Nanobody designs against a DRTGG domain-containing protein

The target is a DRTGG domain-containing protein from an Armatimonadota bacterium.

Target sequence: MRWSDLVAALDATEAVSAPDFEFENCAAADLLSDILGTDKEDFVILTGQASPQAIRTAIAVGALGMVVVRGKHLPAETIALAENHGVPLAVTRLRMFETCVTAGEHLWTSPSIKS

Starting nanobody (numbered sequentially along the chain): QVQLVESGGGLVQSGDSLRLSCTASGRTFSLFMMGWYRQAPGKRRELVADITSDGKTAYADSVKGRFTISRDNTKDTVYLQMNSLKPEDTAVYYCNAFDLSEIEDYWGKGTQVTVSS

Modelled complex:
Amino acid sequence: MRWSDLVAALDATEAVSAPDFEFENCAAADLLSDILGTDKEDFVILTGQASPQAIRTAIAVGALGMVVVRGKHLPAETIALAENHGVPLAVTRLRMFETCVTAGEHLWTSPSIKS
Amino acid sequence: QVQLVESGGGLVQSGDSLRLSCTASGRTFSLFMMGWYRQAPGKRRELVADITSDGKTAYADSVKGRFTISRDNTKDTVYLQMNSLKPEDTAVYYCNAFDLSEIEDYWGKGTQVTVSS
């Protein structure tokens, strides 16, 4: 799935933009400790956290990007940290459940195999 | 508990260099994301530079090309080499450690850097 497709599907606003990229998975959690426990690769984080600690967590686990749900206002330090580390960052007005459903619909759609 | 002790601040002239050091107490230093922040009078504290546990660095645009962050995990120490200092770099510089295992920040007491024109 492409980052630009996810941003469009979530009607998200990019706070930190980057060249488009493909990713394979999402890690969704509001607890940063749950994000730290992920063993996923090539993933985007979906979270209700808008703090600089969320960005530091994303960097530590090697996330390709982050989407903040519920239209939260991003502190200037959060945006600056993401910019300095090249972490794509977007905000959607959707709540966590709707965000996960939308992302899952796009990520796990396979081409039809005609029998 | 993590304690951070900064050193290396002082008064210098424009164009001079300084090297800040911050030593962390604790056995988990290698897991910390370390950073330098600064706060000038009347301004908000701002990120200057940080370095991940595996050595990836990032810098604020205002210091790129002049400042270099590095770490020595054998000494539990992070450094900030500050070259070509300008009066606008005058601030209290704070060491920060982000402990990924506890999702906690630790802060030093700060060291004053003053750059005269």

Every structure here is computed, and every statement about binding comes from a prediction rather than a measurement.

1. I103F raises the predicted affinity. The binder's I103, in CDR3, rests against L32 and L36 on a target helix. Phenylalanine keeps those contacts and also reaches the target's S33. Exposed leucines suit a nonpolar partner, and the broad ring probably covers them more fully than isoleucine does. This mutant becomes the parent, the design on which further swaps are made.

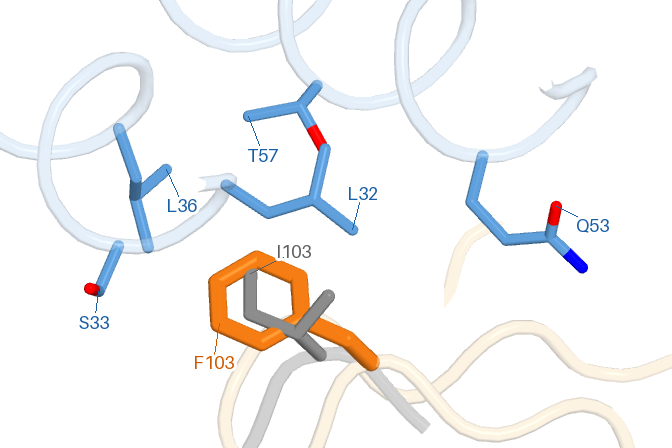
I103F beside target L32, S33 and L36, with the old side chain in gray, the new one in orange and target residues in blue. Dashes in these pictures mark polar contacts in a single prediction; the text goes by what most predictions agree on, which may be fewer bonds.

2. With T52W/F103T, the modelled interface deteriorates sharply. In the parent, T52 of CDR2 only grazes target I59, while F103 covers target L32, S33 and L36. The mutant cannot be placed reliably on the target, so its contacts are unknown. Small, polar threonine may leave the leucines uncovered, or tryptophan may be too bulky for position 52, but the two effects cannot be separated. Neither swap is kept.

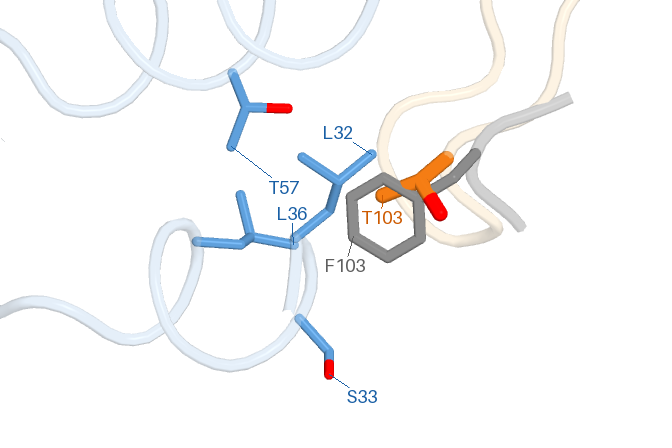
F103T with target L32, S33, L36 and T57.

3. L100M/F103H gives a much lower predicted affinity. Both swaps fall in CDR3, where the parent's L100 touches target A60 and F103 lies on the leucine patch. No dependable binding arrangement emerges for the mutant. Histidine retains a ring but brings polar nitrogens to a greasy surface, and methionine is more flexible than leucine. Either change could be responsible, and the parent stays as it is.

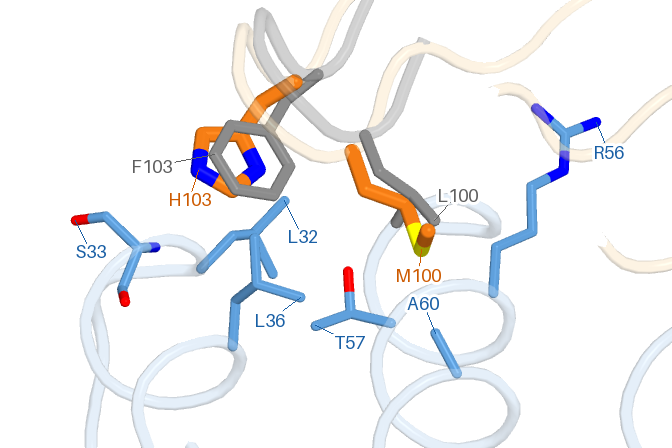
L100M/F103H with target L32, S33, L36, R56, T57 and A60.

4. The swap D50L makes the modelled interface far worse. In the parent, D50 of CDR2 lies against target H85 and forms a hydrogen bond with it. Leucine has a similar branched shape but neither charge nor hydrogen-bonding atoms, and the mutant's placement becomes uncertain. Since this is the only swap, the result suggests that the polar pairing with H85 helps hold the nanobody in position. D50 stays.

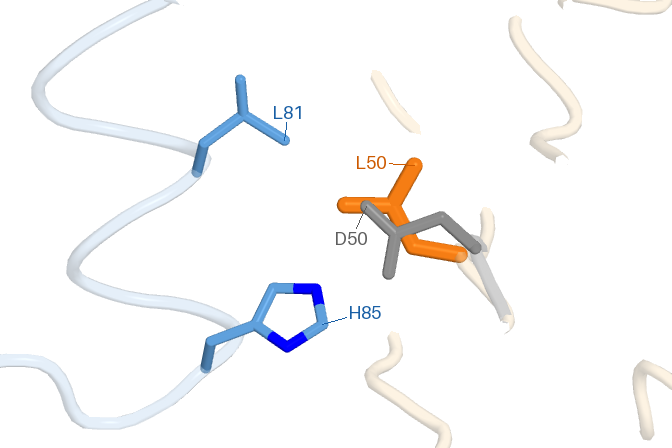
D50L near target L81 and H85, with the mutant laid onto the parent's pose.

5. For S53T, predicted affinity is higher. Neither serine nor threonine at this CDR2 position keeps a steady contact with the target, and the differences appear elsewhere. In the binder's framework, Y37 now leans on target E77, and L47 shifts from target N84 to L81. In CDR3, D105 settles against target Q53 but loses its salt bridge to target R56. The added methyl group may adjust the loop, though these contacts give no clear explanation for the gain. T53 is carried forward.

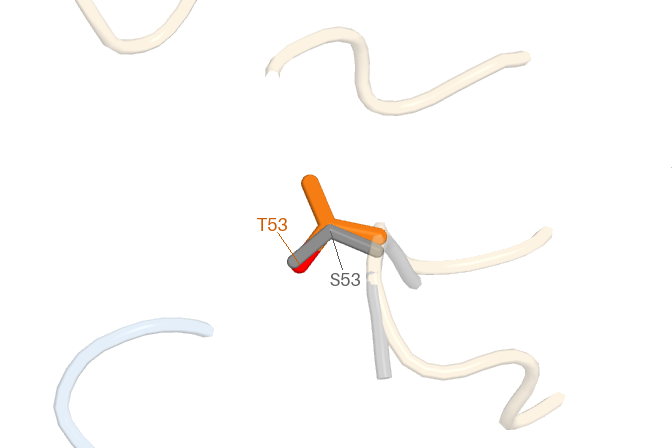
S53T, with no target residue close enough to be drawn.

6. The modelled interface improves with T57P/L100F. The binder's position 57, in CDR2, has no lasting target contact as either threonine or proline. At position 100, leucine touches target A60, whereas phenylalanine touches both A60 and R56. Elsewhere, binder M33 gains contact with target H85, and binder D105 no longer sits as closely against target Q53. An aromatic ring can lie along an arginine side chain, and proline may stiffen CDR2, so either swap could contribute. Both pass into the new parent.

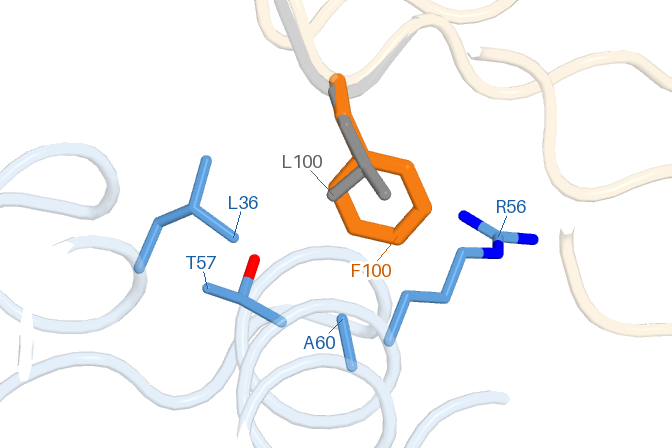
L100F with target L36, R56, T57 and A60.

7. D50N/T52I lowers the predicted affinity greatly. The parent's D50 is hydrogen-bonded to target H85, and its T52 just brushes target I59 and H85. The mutant has no trustworthy position on the target. Asparagine keeps the size of aspartate and can still form hydrogen bonds, so the result hints that the negative charge matters. However, a larger, nonpolar residue at 52 could also be the cause. The parent is retained.

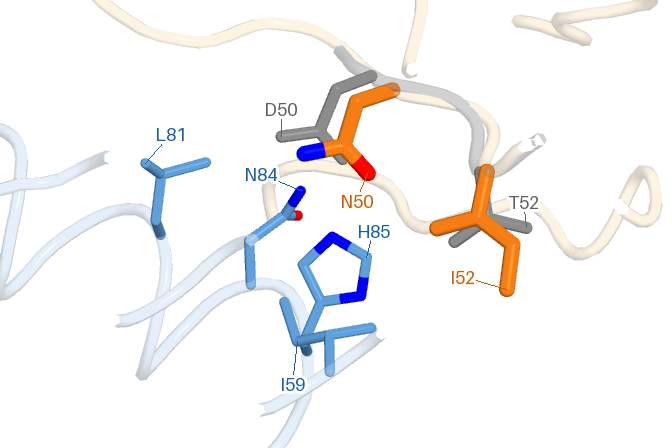
D50N/T52I with target I59, L81, N84 and H85.

8. With M33H/N96M, predicted affinity goes up. In CDR1, the parent's M33 touches target R56 and H85, while histidine keeps only the R56 contact. In CDR3, N96 hardly reaches R56, but the longer methionine lies against it. Arginine has a hydrocarbon stem and a flat charged tip, which methionine and a histidine ring can both fit alongside. A closer enclosure of R56 may explain the gain, although neither swap is tested alone. The mutant takes over as parent.

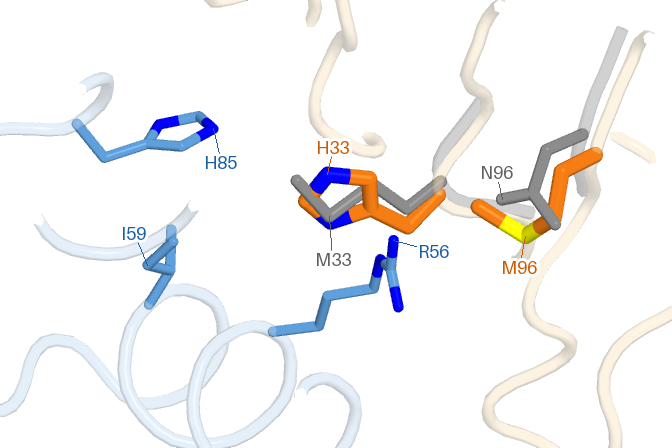
M33H/N96M with target R56, I59 and H85.

9. A58F causes the modelled interface to deteriorate markedly. The small A58 of CDR2 fits against target N84 and H85, whereas phenylalanine touches only H85. Binder H33 also loses target R56, and binder Y37 loses both its hydrogen bond and its close fit with target E77. Binder L47 gains contact with target N84 and the salt bridge from binder D105 to R56 returns, but these do not compensate. The ring seems too large for the site and probably nudges the nanobody out of register. Alanine is kept.

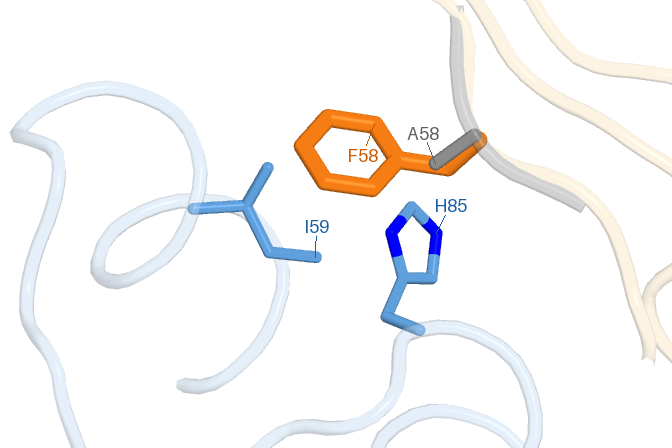
A58F near target I59 and H85, with the parent laid onto the mutant's pose.

10. Predicted affinity is lower for F103I, which restores the starting residue. The parent's F103 spans target L32, S33 and L36, but isoleucine now reaches only L32. This mirrors the first mutant in a different background and supports the idea that the patch favors a broad nonpolar side chain. F103 remains.

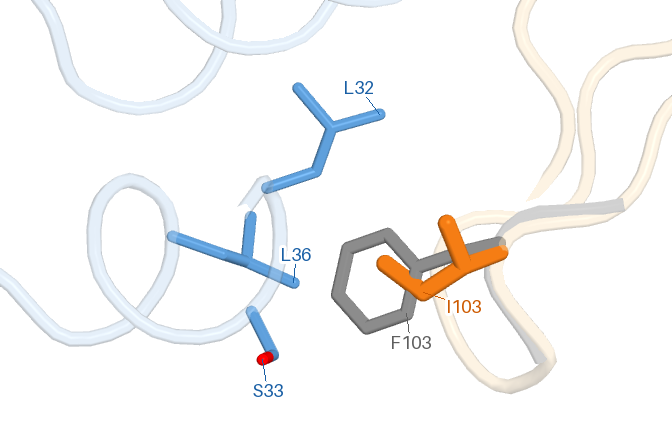
F103I with target L32, S33 and L36.

11. With F100R, predicted affinity falls steeply. In the current parent, F100 nestles among target L36, R56, T57 and A60. The arginine mutant yields no reliable arrangement of the two proteins. It would put a positive charge on a largely nonpolar surface next to the target's own R56, so poor burial and charge repulsion are both plausible causes. The swap is dropped.

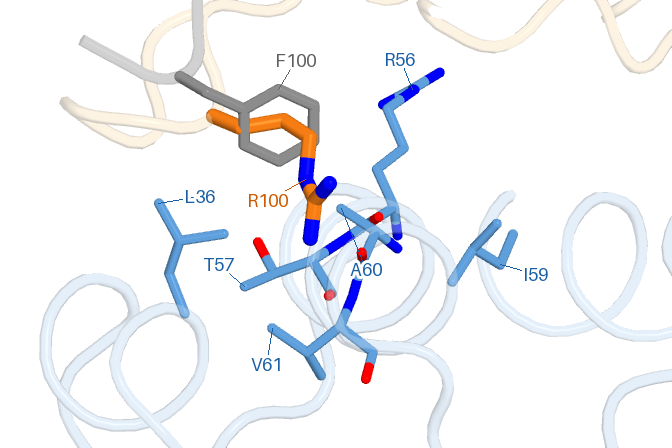
F100R with target L36, R56, T57, I59, A60 and V61, the mutant laid onto the parent's pose.

12. D50S/F100L leaves the modelled interface much worse. The swaps alter both the binder's partner for target H85 and the ring lying among target L36, R56, T57 and A60, and the mutant's position is unresolved. Serine is shorter than aspartate and uncharged. Leucine is tolerated at 100 in earlier parents, which casts suspicion on D50S, but the background has changed and the blame cannot be assigned. The parent is unchanged.

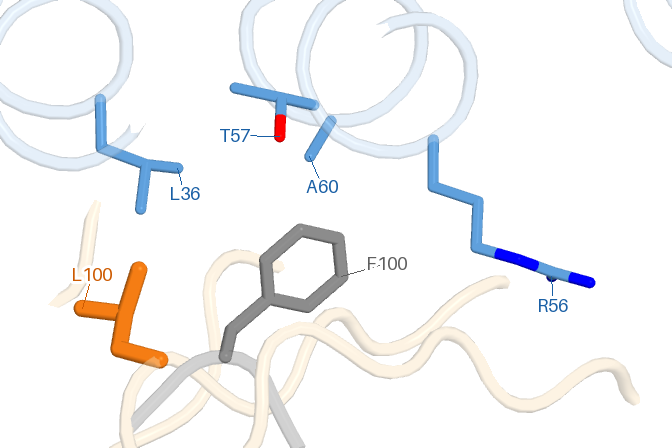
F100L with target L36, R56, T57 and A60.

13. For A58M/F100S, predicted affinity is far lower. The model finds no convincing way to seat this mutant. Methionine may crowd target N84 and H85, where the parent has only a methyl group, while serine offers little to cover the surface around target L36 and A60. Both readings agree with earlier single swaps at these positions, but their shares are unknown. Neither swap goes forward.

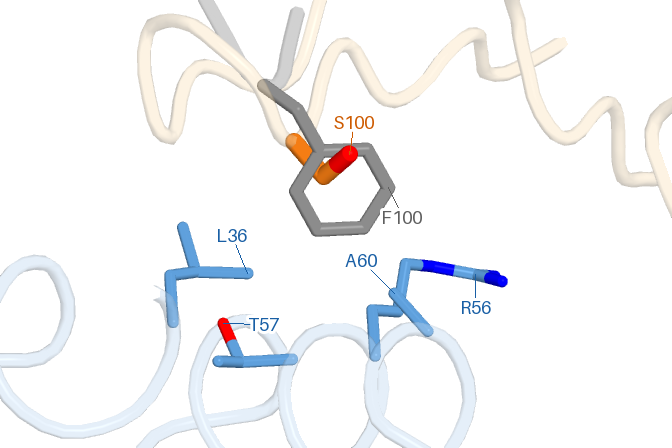
F100S with target L36, R56, T57 and A60.

14. The modelled interface deteriorates severely with A58Y/F103H. The parent's contacts from A58 to target N84 and H85, and from F103 to the leucine patch, have no dependable counterpart in the mutant. Tyrosine is even larger than the phenylalanine that fits poorly at 58. Histidine at 103 again appears only alongside another swap, so its own cost remains uncertain. The parent stands.

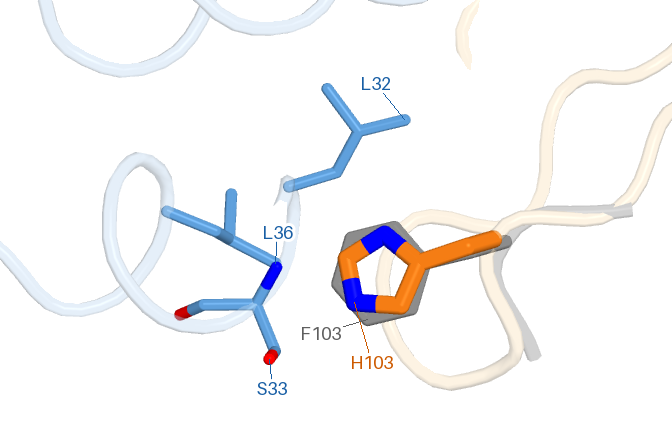
F103H with target L32, S33 and L36.

15. Y59D reduces the predicted affinity. This CDR2 position makes only glancing contact with target N84, whether it holds tyrosine or aspartate, so the contacts do not explain the loss. Tyrosine may help support the nanobody's own structure near A58. It is retained.

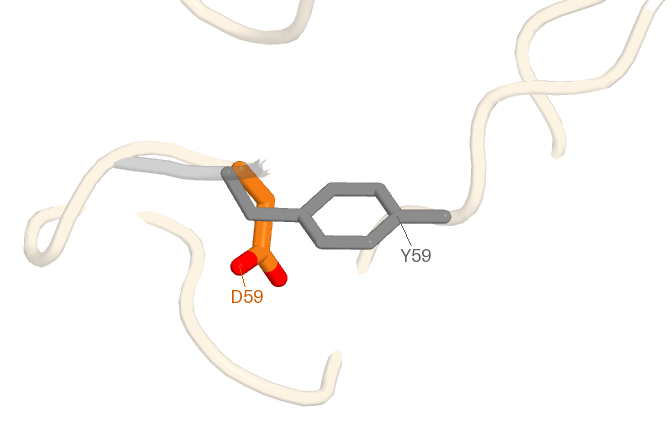
Y59D, with no target residue near enough to be shown.

16. With F98L/D105Y, predicted affinity is much lower. In the parent's CDR3, F98 lies against target Q53 and R56, and D105 forms a hydrogen bond with Q53. The mutant is modelled in a different pose, with binder L98 on target F97 and C100 and binder Y105 on target V101 and W108. Losing the ring and the carboxylate together may weaken the hold on the original site enough for another hydrophobic patch to compete. The swaps cannot be judged separately, and both are discarded.

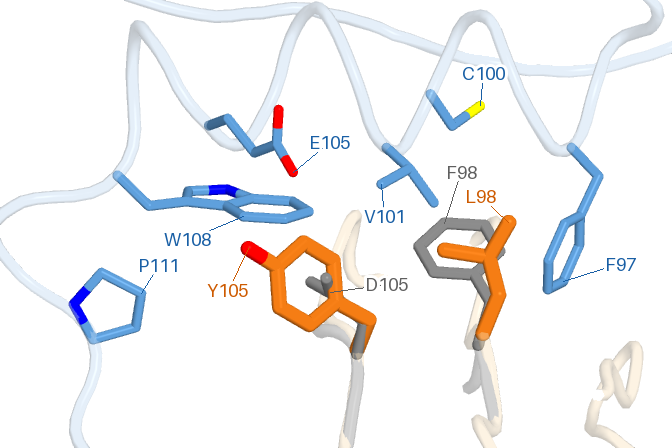
F98L/D105Y with target F97, C100, V101 and W108, the parent laid onto the mutant's pose.

The best design overall is mutant 8, which carries M33H/S53T/T57P/N96M/L100F/I103F. Its predicted affinity is far higher than that of the starting nanobody, and its interface is modelled with confidence.

Final sequence: QVQLVESGGGLVQSGDSLRLSCTASGRTFSLFHMGWYRQAPGKRRELVADITTDGKPAYADSVKGRFTISRDNTKDTVYLQMNSLKPEDTAVYYCMAFDFSEFEDYWGKGTQVTVSS

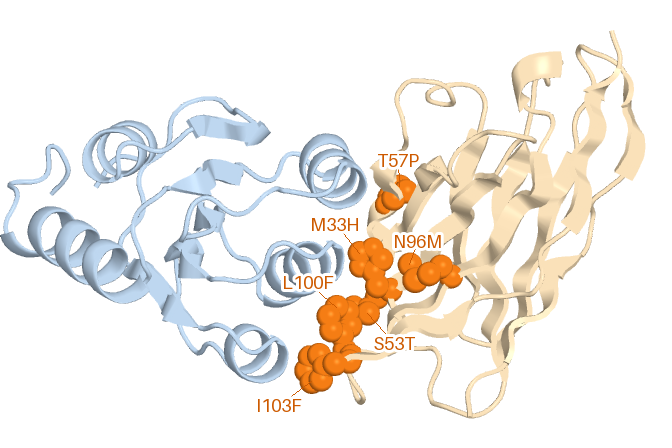
The whole final complex, with the target in pale blue, the binder in pale orange and the side chains that differ from the start as orange spheres.

On this helical face of the target, the predictions favor broad nonpolar side chains in the binder's CDR3. F103 covers target L32, S33 and L36, and F100 sits among target L36, R56, T57 and A60. Target R56 is also flanked by binder H33, M96 and F98, and binder Y37 forms hydrogen bonds with it and with target E77. Binder F98 and D105 hold target Q53, the latter through a hydrogen bond.

Along the target helix bearing L81, N84 and H85, the predictions favor aspartate at binder position 50 to pair with H85, and a small residue at 58. Binder L47 supplies a nonpolar contact with L81. The best design also has T53, P57 and Y59, although direct contacts do not account for their roles.

The predictions argue against replacing D50 or Y59, adding bulk at 58, putting a positive charge at 100, or returning 103 to isoleucine. Polar residues at 103, serine at 100, larger residues at 52 and the joint loss of F98 and D105 also look unfavorable, though that evidence comes only from paired swaps.